Engineer: The target is large ribosomal subunit protein uL29 from Planctomycetota: MKGVEVHKLTGEEIDTELVRLSRRLYDLRCQTVTEKIEDPSQFKKVRRDVARLKTEQRARVLRQTKASGAKA

The starting antibody Fv is: VH: EVQLVESGGGLVQPGGSLRLSCAASGFTIRDFYMHWVRQAPGKGLEWVAATWAFIDVSTYADSVKGRFTISADTSKNTAYLQMNSLRAEDTAVYYCARPNEKSPFSLAYWGQGTLVTVSS VL: DIQMTQSPSSLSASVGDRVTITCRASQSIDNYLAWYQQKPGKAPKLLIYSASNLQSGVPSRFSGSRSGTDFTLTISSLQPEDFATYYCQQNEYPLTFGQGTKVEIK

Predicted structure:
Amino acid sequence: MKGVEVHKLTGEEIDTELVRLSRRLYDLRCQTVTEKIEDPSQFKKVRRDVARLKTEQRARVLRQTKASGAKA
Amino acid sequence: EVQLVESGGGLVQPGGSLRLSCAASGFTIRDFYMHWVRQAPGKGLEWVAATWAFIDVSTYADSVKGRFTISADTSKNTAYLQMNSLRAEDTAVYYCARPNEKSPFSLAYWGQGTLVTVSS
Amino acid sequence: DIQMTQSPSSLSASVGDRVTITCRASQSIDNYLAWYQQKPGKAPKLLIYSASNLQSGVPSRFSGSRSGTDFTLTISSLQPEDFATYYCQQNEYPLTFGQGTKVEIK
Repeated sequence: MKGVEVHKLTGEEIDTELVRLSRRLYDLRCQTVTEKIEDPSQFKKVRRDVARLKTEQRARVLRQTKASGAKA
Repeated sequence: EVQLVESGGGLVQPGGSLRLSCAASGFTIRDFYMHWVRQAPGKGLEWVAATWAFIDVSTYADSVKGRFTISADTSKNTAYLQMNSLRAEDTAVYYCARPNEKSPFSLAYWGQGTLVTVSS
Repeated sequence: DIQMTQSPSSLSASVGDRVTITCRASQSIDNYLAWYQQKPGKAPKLLIYSASNLQSGVPSRFSGSRSGTDFTLTISSLQPEDFATYYCQQNEYPLTFGQGTKVEIK
């Protein structure tokens, strides 16, 4: 992780970071296919950071659902 | 040959819902960010949403966040835009688009568009 | 959100003219900018990606450049098929388009 704690990011900052990491993954995937540049540890690290951000987004939705007070 | 075919547009009342489909051929949608871009009559282009099934990431313009949901069904090679709580300002031609191989947000392939009219 | 200010809104030109269209970003967007051409009733067509890279199949008379937050699309010698509306698009988040530049026959 780039030293940024996911819990401190705003929702907009999470969306921005997901786009940035998606661009990085797009580049890494293209290198594997077209340029014969291998870096599987970077690919895995970036995918892990994406997963952390998505987990936090989901957790926020669940907390917001409970905080609305209705046991629907 | 890469092709994108949108469908599902039509006339709907404010507050209503529509689901747009984008049938893709010539490539596997799992491998690309799939985008929706709209254009109101006589107006410019507005990006709406994007999804990349490979990493299950979806992003939205602020104007549609909470009302629209983009998704992909990789078994049907089809992307979708579920539009809820529609407003008059959502009236537009909706395009499905796919990026080139170098940039996930530079849209090299476009469908013909499908018209959504939100009117009483 | 990042605002893209595109100028001019329209211009008139003759076949053979050199045409320049400018977009300014409200903040740094690196080279994350694309240019599109759109003709009436048609979907947009990608011309330039990553500020200066020519999309496959696009004529070499089209070129893009960057100076800081100012981006330029140049058509070196305008052809009859180039009369259209042109849009820039920044592709940081959220993605935004300029308002367009209509290139008309003089």

Where do they meet?

Analyst: On a helical surface including target V19, S22, R23, L25, Y26 and R29. All structures and binding outcomes here are computed, not measured. H: and L: mark the binder's heavy and light chains, target residues have no prefix, and numbering is sequential along each chain.

Engineer: H:D56 lies against K54, forming a salt bridge and a backbone hydrogen bond. How does H:D56E bind compared with the start?

Analyst: About as tightly, by prediction. Glutamate keeps the charge and both bonds, probably explaining the tie. Packing on K54 is lost, while H:W52 gains contact with R29. The starting design remains the incumbent.

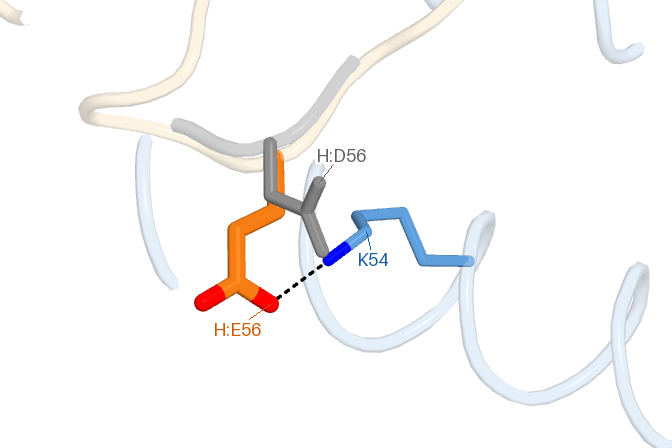
H:D56E beside K54, with the old side chain gray, the new one orange and target residues blue. Throughout, dashed lines are the polar contacts of just the one model drawn; a bond that most other predictions lack is treated as absent in the text.

Engineer: H:P99, in CDR-H3, grazes Y26. Does H:P99N weaken or strengthen the association?

Analyst: Neither, as modelled. Asparagine hydrogen-bonds to Y26, H:E101 gains a backbone bond there, and H:T59 meets V19. Losing H:Y33's packing on S22 and L:Y93's bond to D15 may offset that. The incumbent stays.

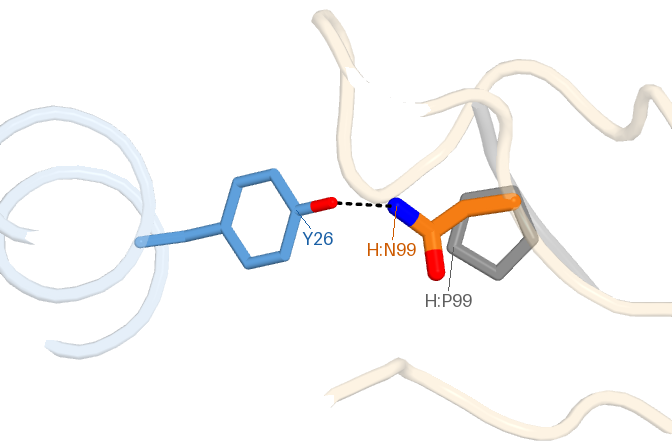
H:P99N beside Y26.

Engineer: H:I55 rests on S22 and L25, while H:E101 brushes Y26 and C30. Does H:I55V with H:E101Q make the complex less stable?

Analyst: No, predicted stability is similar, and neither is kept. Valine loses S22, glutamine stays peripheral, and L:Y93 loses its D15 bond. Retaining hydrophobic contact with L25 may be enough.

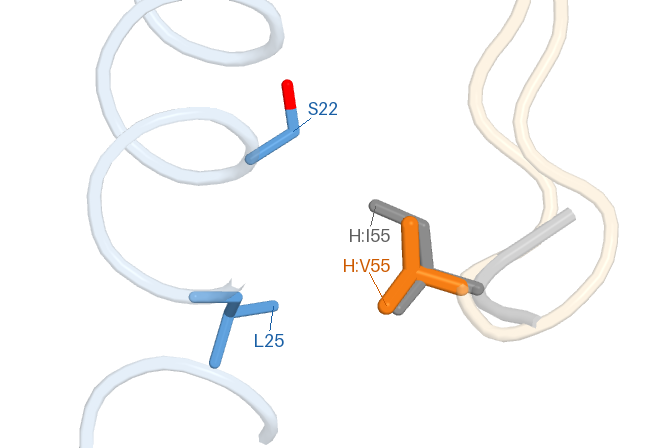
H:I55V beside S22 and L25.

Engineer: H:E101K reverses the charge at that light contact with Y26 and C30. Does this mutant hold on as well?

Analyst: About as well, by prediction, so the incumbent stands. Lysine also just skims both residues, suggesting that charge matters little here.

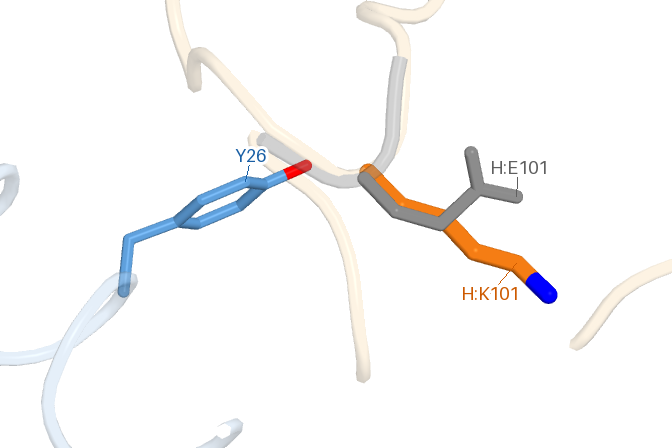
H:E101K beside Y26.

Engineer: H:Y33, in CDR-H1, sits against S22 and hydrogen-bonds to it. Is H:Y33R an upgrade or a downgrade?

Analyst: A predicted downgrade, and it is dropped. Arginine scarcely reaches V19 and S22. A flexible, charged chain probably cannot replace the ring's packing surface.

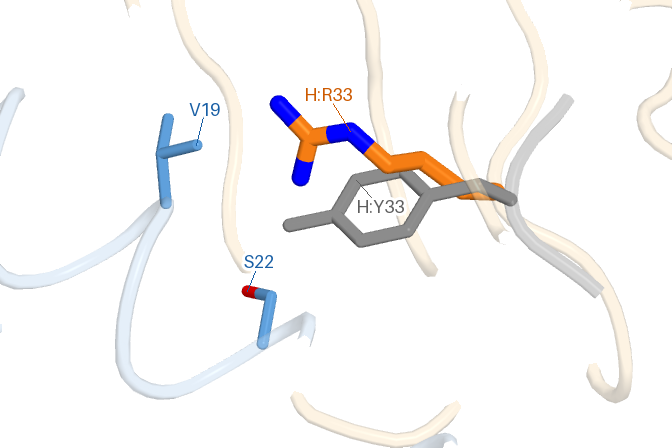
H:Y33R beside V19 and S22.

Engineer: H:F105, in CDR-H3, lies against V19 and R23. How does H:F105R bind compared with the incumbent?

Analyst: It is predicted to bind far more weakly and is discarded. The mutant cannot be placed reliably, so its contacts are unknown. Plausibly it removes hydrophobic cover from V19 while bringing positive charge near R23.

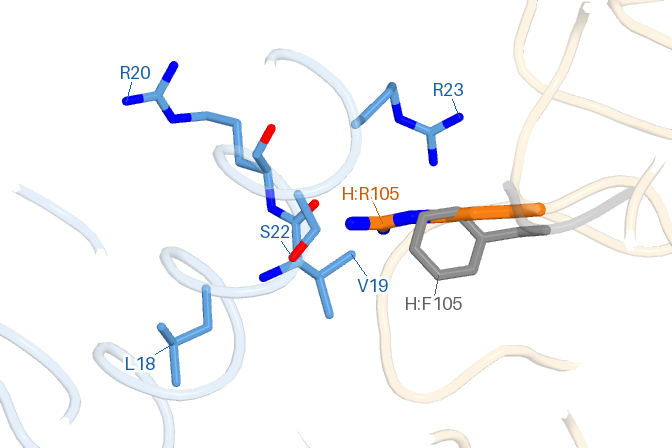
H:F105R laid onto the earlier design's pose, beside L18, V19, R20, S22 and R23.

Engineer: H:Y33 bonds to and leans on S22, and H:P99 grazes Y26. Does H:Y33F with H:P99N weaken or strengthen the association?

Analyst: It strengthens the modelled association, and both substitutions enter the incumbent. Phenylalanine gives up the S22 hydrogen bond but packs against S22 and Y26, while asparagine bonds to Y26. The H:T59 and H:E101 contacts seen with H:P99N recur, H:D31 settles against R29, and H:W52 leaves S22. The pair may cooperate around Y26, but although H:P99N alone is neutral, H:Y33F is untested alone, so the credit cannot be divided.

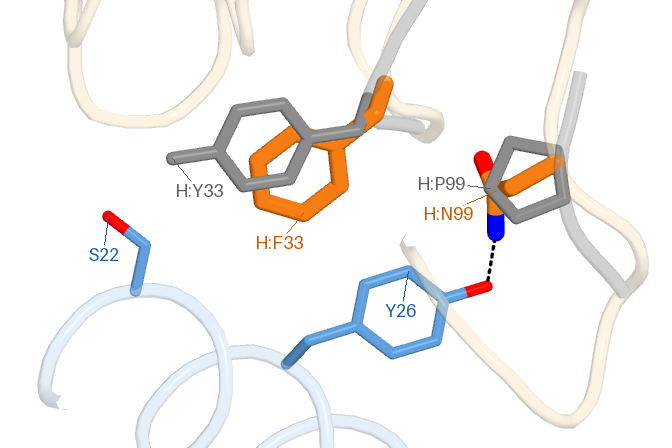
H:Y33F and H:P99N beside S22 and Y26.

Engineer: Neighbouring H:F32 hardly meets Y26. Does H:F32Y hold on as well?

Analyst: Yes, predicted binding is about level, and it is not adopted. Tyrosine stays marginal, its hydroxyl apparently finding no partner, and H:D31 loses its packing against R29.

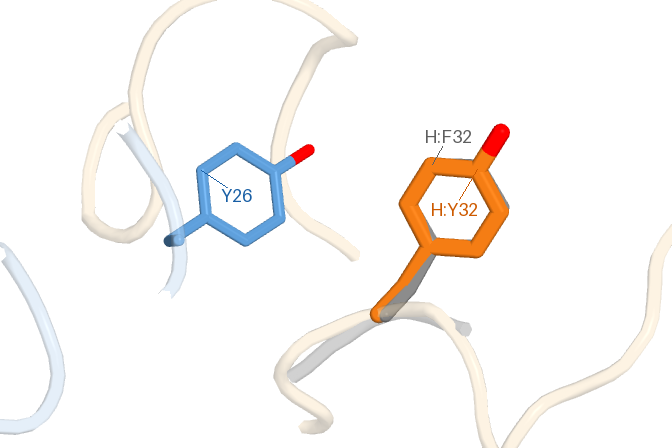
H:F32Y beside Y26.

Engineer: H:I55, in CDR-H2, contacts S22 and L25 and now has a backbone bond to K54. Is H:I55F an upgrade or a downgrade?

Analyst: A computed downgrade, so isoleucine stays. The ring reaches L25, F43 and R47 but loses S22 and the K54 bond, and H:F54 comes off F43. Since valine is tolerated, bulk is the likely problem.

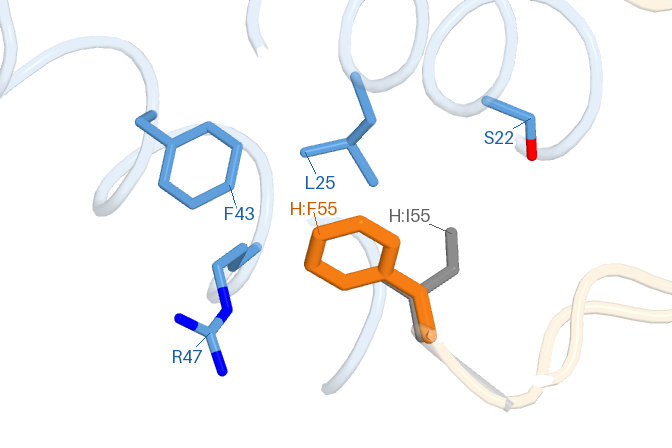
H:I55F beside S22, L25, F43 and R47.

Engineer: H:D56 has a salt bridge and backbone bond to K54, and H:E101 a backbone bond to Y26. Does H:D56G with H:E101W destabilize the complex?

Analyst: Yes, predicted stability falls, and both are dropped. The backbone bonds survive, but the salt bridge and H:D31's packing on R29 go. The lost charge pair or glycine's flexibility could be responsible, though tryptophan's bulk cannot be excluded.

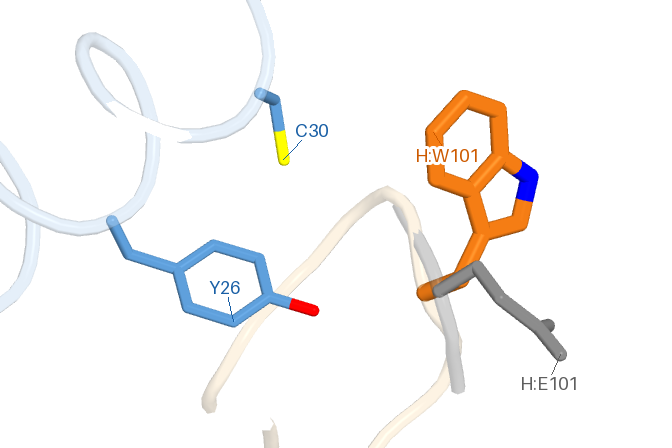
H:E101W beside Y26 and C30.

Engineer: H:D31 engages R29 through packing, a salt bridge and a backbone bond, while L:E92 brushes R23. How does H:D31E with L:E92Y compare?

Analyst: It is expected to bind much like the incumbent, which stays. Glutamate loses the backbone bond but keeps the packing and charge pair, which may suffice. Tyrosine only skirts V19 and R23.

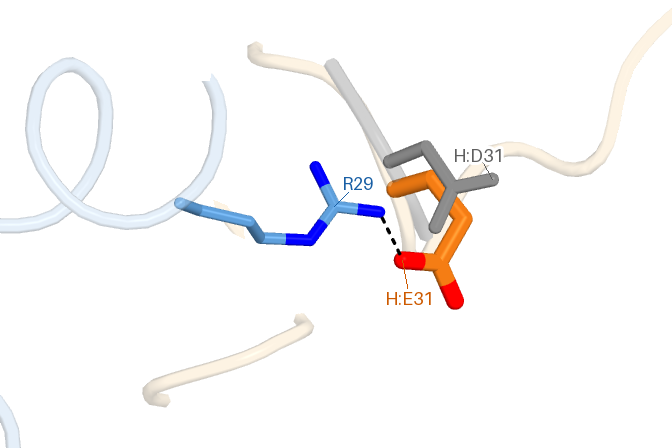
H:D31E beside R29.

Engineer: H:F54, in CDR-H2, rests on R29 and F43. Does H:F54L weaken or strengthen the association?

Analyst: Neither, by prediction, and it is not kept. Leucine retains R29, loses F43 and gains a backbone bond to R47, while H:D56 packs against K54. These changes may balance.

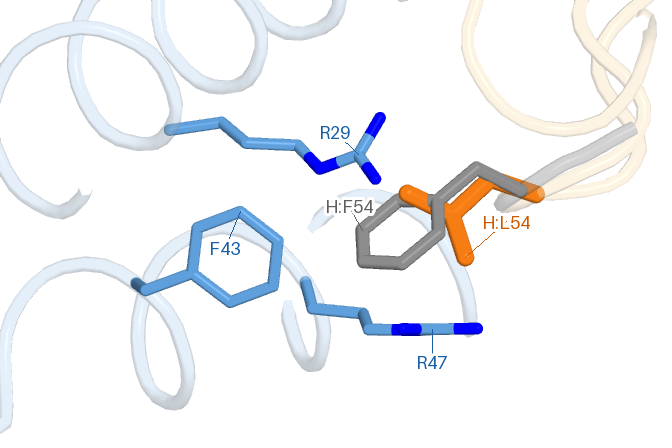
H:F54L beside R29, F43 and R47.

Engineer: In CDR-H3, H:N100 grazes Y26 and H:P104 sits against R23 and Y26. Does H:N100I with H:P104F make the complex less stable?

Analyst: Yes, as modelled, so both are rejected. Their own contacts persist and H:W52 regains S22, but H:F33 loses Y26 and H:F105 loses R23. The pair may displace those neighbouring rings, though neither substitution is isolated.

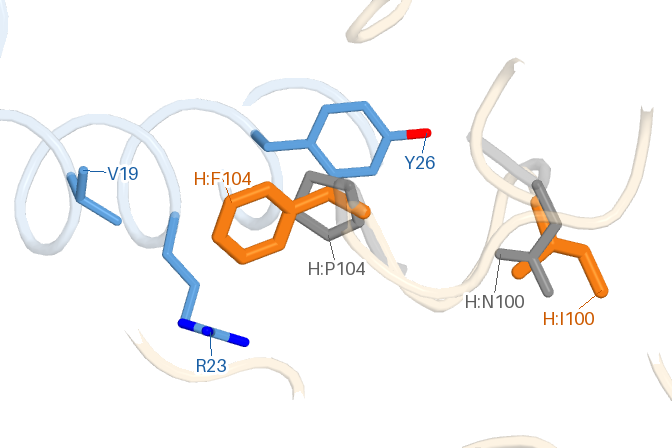
H:P104F and H:N100I beside V19, R23 and Y26.

Engineer: H:F54 contacts R29 and F43, and H:E101 bonds to Y26. Does H:F54L with H:E101K hold on as well?

Analyst: About as well, by prediction, leaving the incumbent unchanged. Leucine again trades F43 for the R47 bond, and H:D31 loses its R29 packing. Lysine keeps the backbone bond to Y26, which presumably needs no particular side chain.

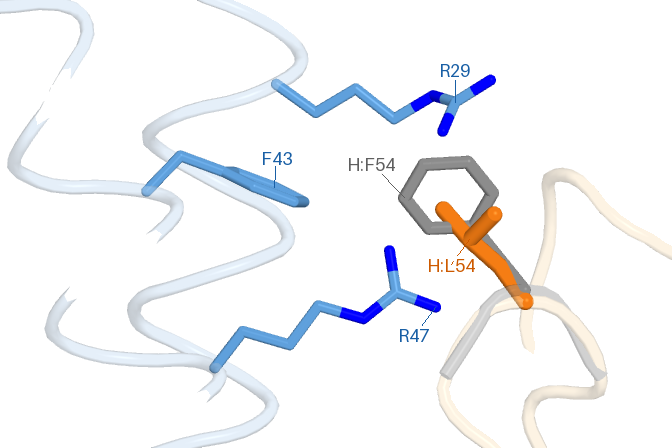
H:F54L beside R29, F43 and R47.

Engineer: L:N91, in CDR-L3, makes a backbone hydrogen bond to R23. Is L:N91Q an upgrade or a downgrade?

Analyst: A predicted upgrade, and it joins the incumbent. Glutamine is one methylene longer but makes the same bond, so the contacts do not explain the gain.

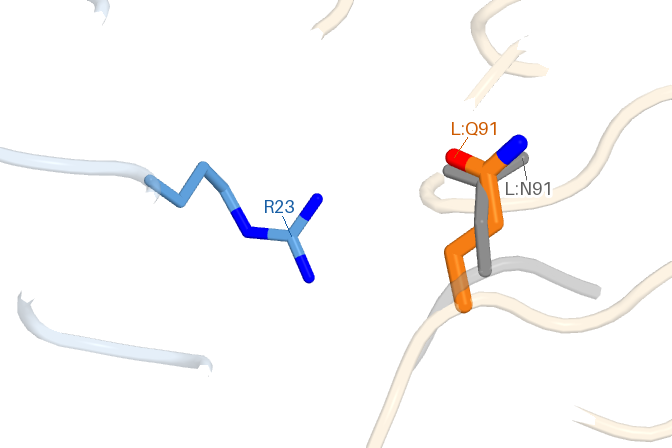
L:N91Q beside R23.

Engineer: Which design is best overall?

Analyst: The one carrying H:Y33F, H:P99N and L:N91Q: VH: EVQLVESGGGLVQPGGSLRLSCAASGFTIRDFFMHWVRQAPGKGLEWVAATWAFIDVSTYADSVKGRFTISADTSKNTAYLQMNSLRAEDTAVYYCARNNEKSPFSLAYWGQGTLVTVSS VL: DIQMTQSPSSLSASVGDRVTITCRASQSIDNYLAWYQQKPGKAPKLLIYSASNLQSGVPSRFSGSRSGTDFTLTISSLQPEDFATYYCQQQEYPLTFGQGTKVEIK

It is predicted to bind far better than the start, with moderate confidence in its interface.

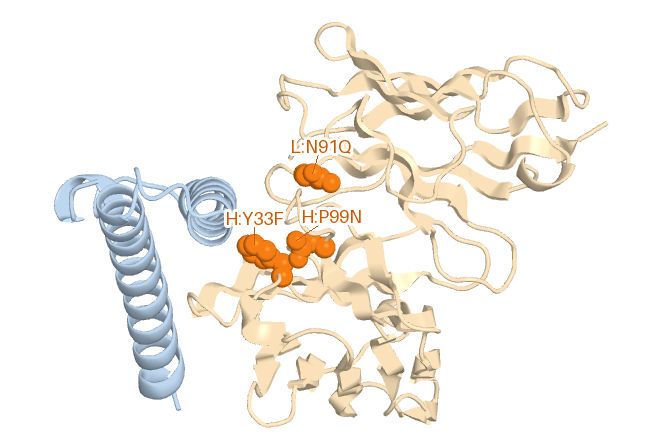
The final complex, target pale blue and binder pale orange, with the H:Y33F, H:P99N and L:N91Q side chains as orange spheres.

Engineer: What does this target want from a binder?

Analyst: The predictions favor a largely aromatic core: H:F105 on V19 and R23, H:F33 on S22 and Y26, H:W52 on L25, Y26 and R29, and L:Y93 on D15, T16 and V19. They favor pairing H:F33 with polar H:N99 at Y26, and glutamine at L:91 beside R23. Around that core, acidic H:31 and H:56 complement R29 and K54, and a branched aliphatic residue at H:55 suits L25.

H:32 tolerates tyrosine, H:54 leucine, and H:101 either charge. The predictions disfavor arginine at H:33 and especially H:105, phenylalanine at H:55, and the pairs H:D56G with H:E101W and H:N100I with H:P104F.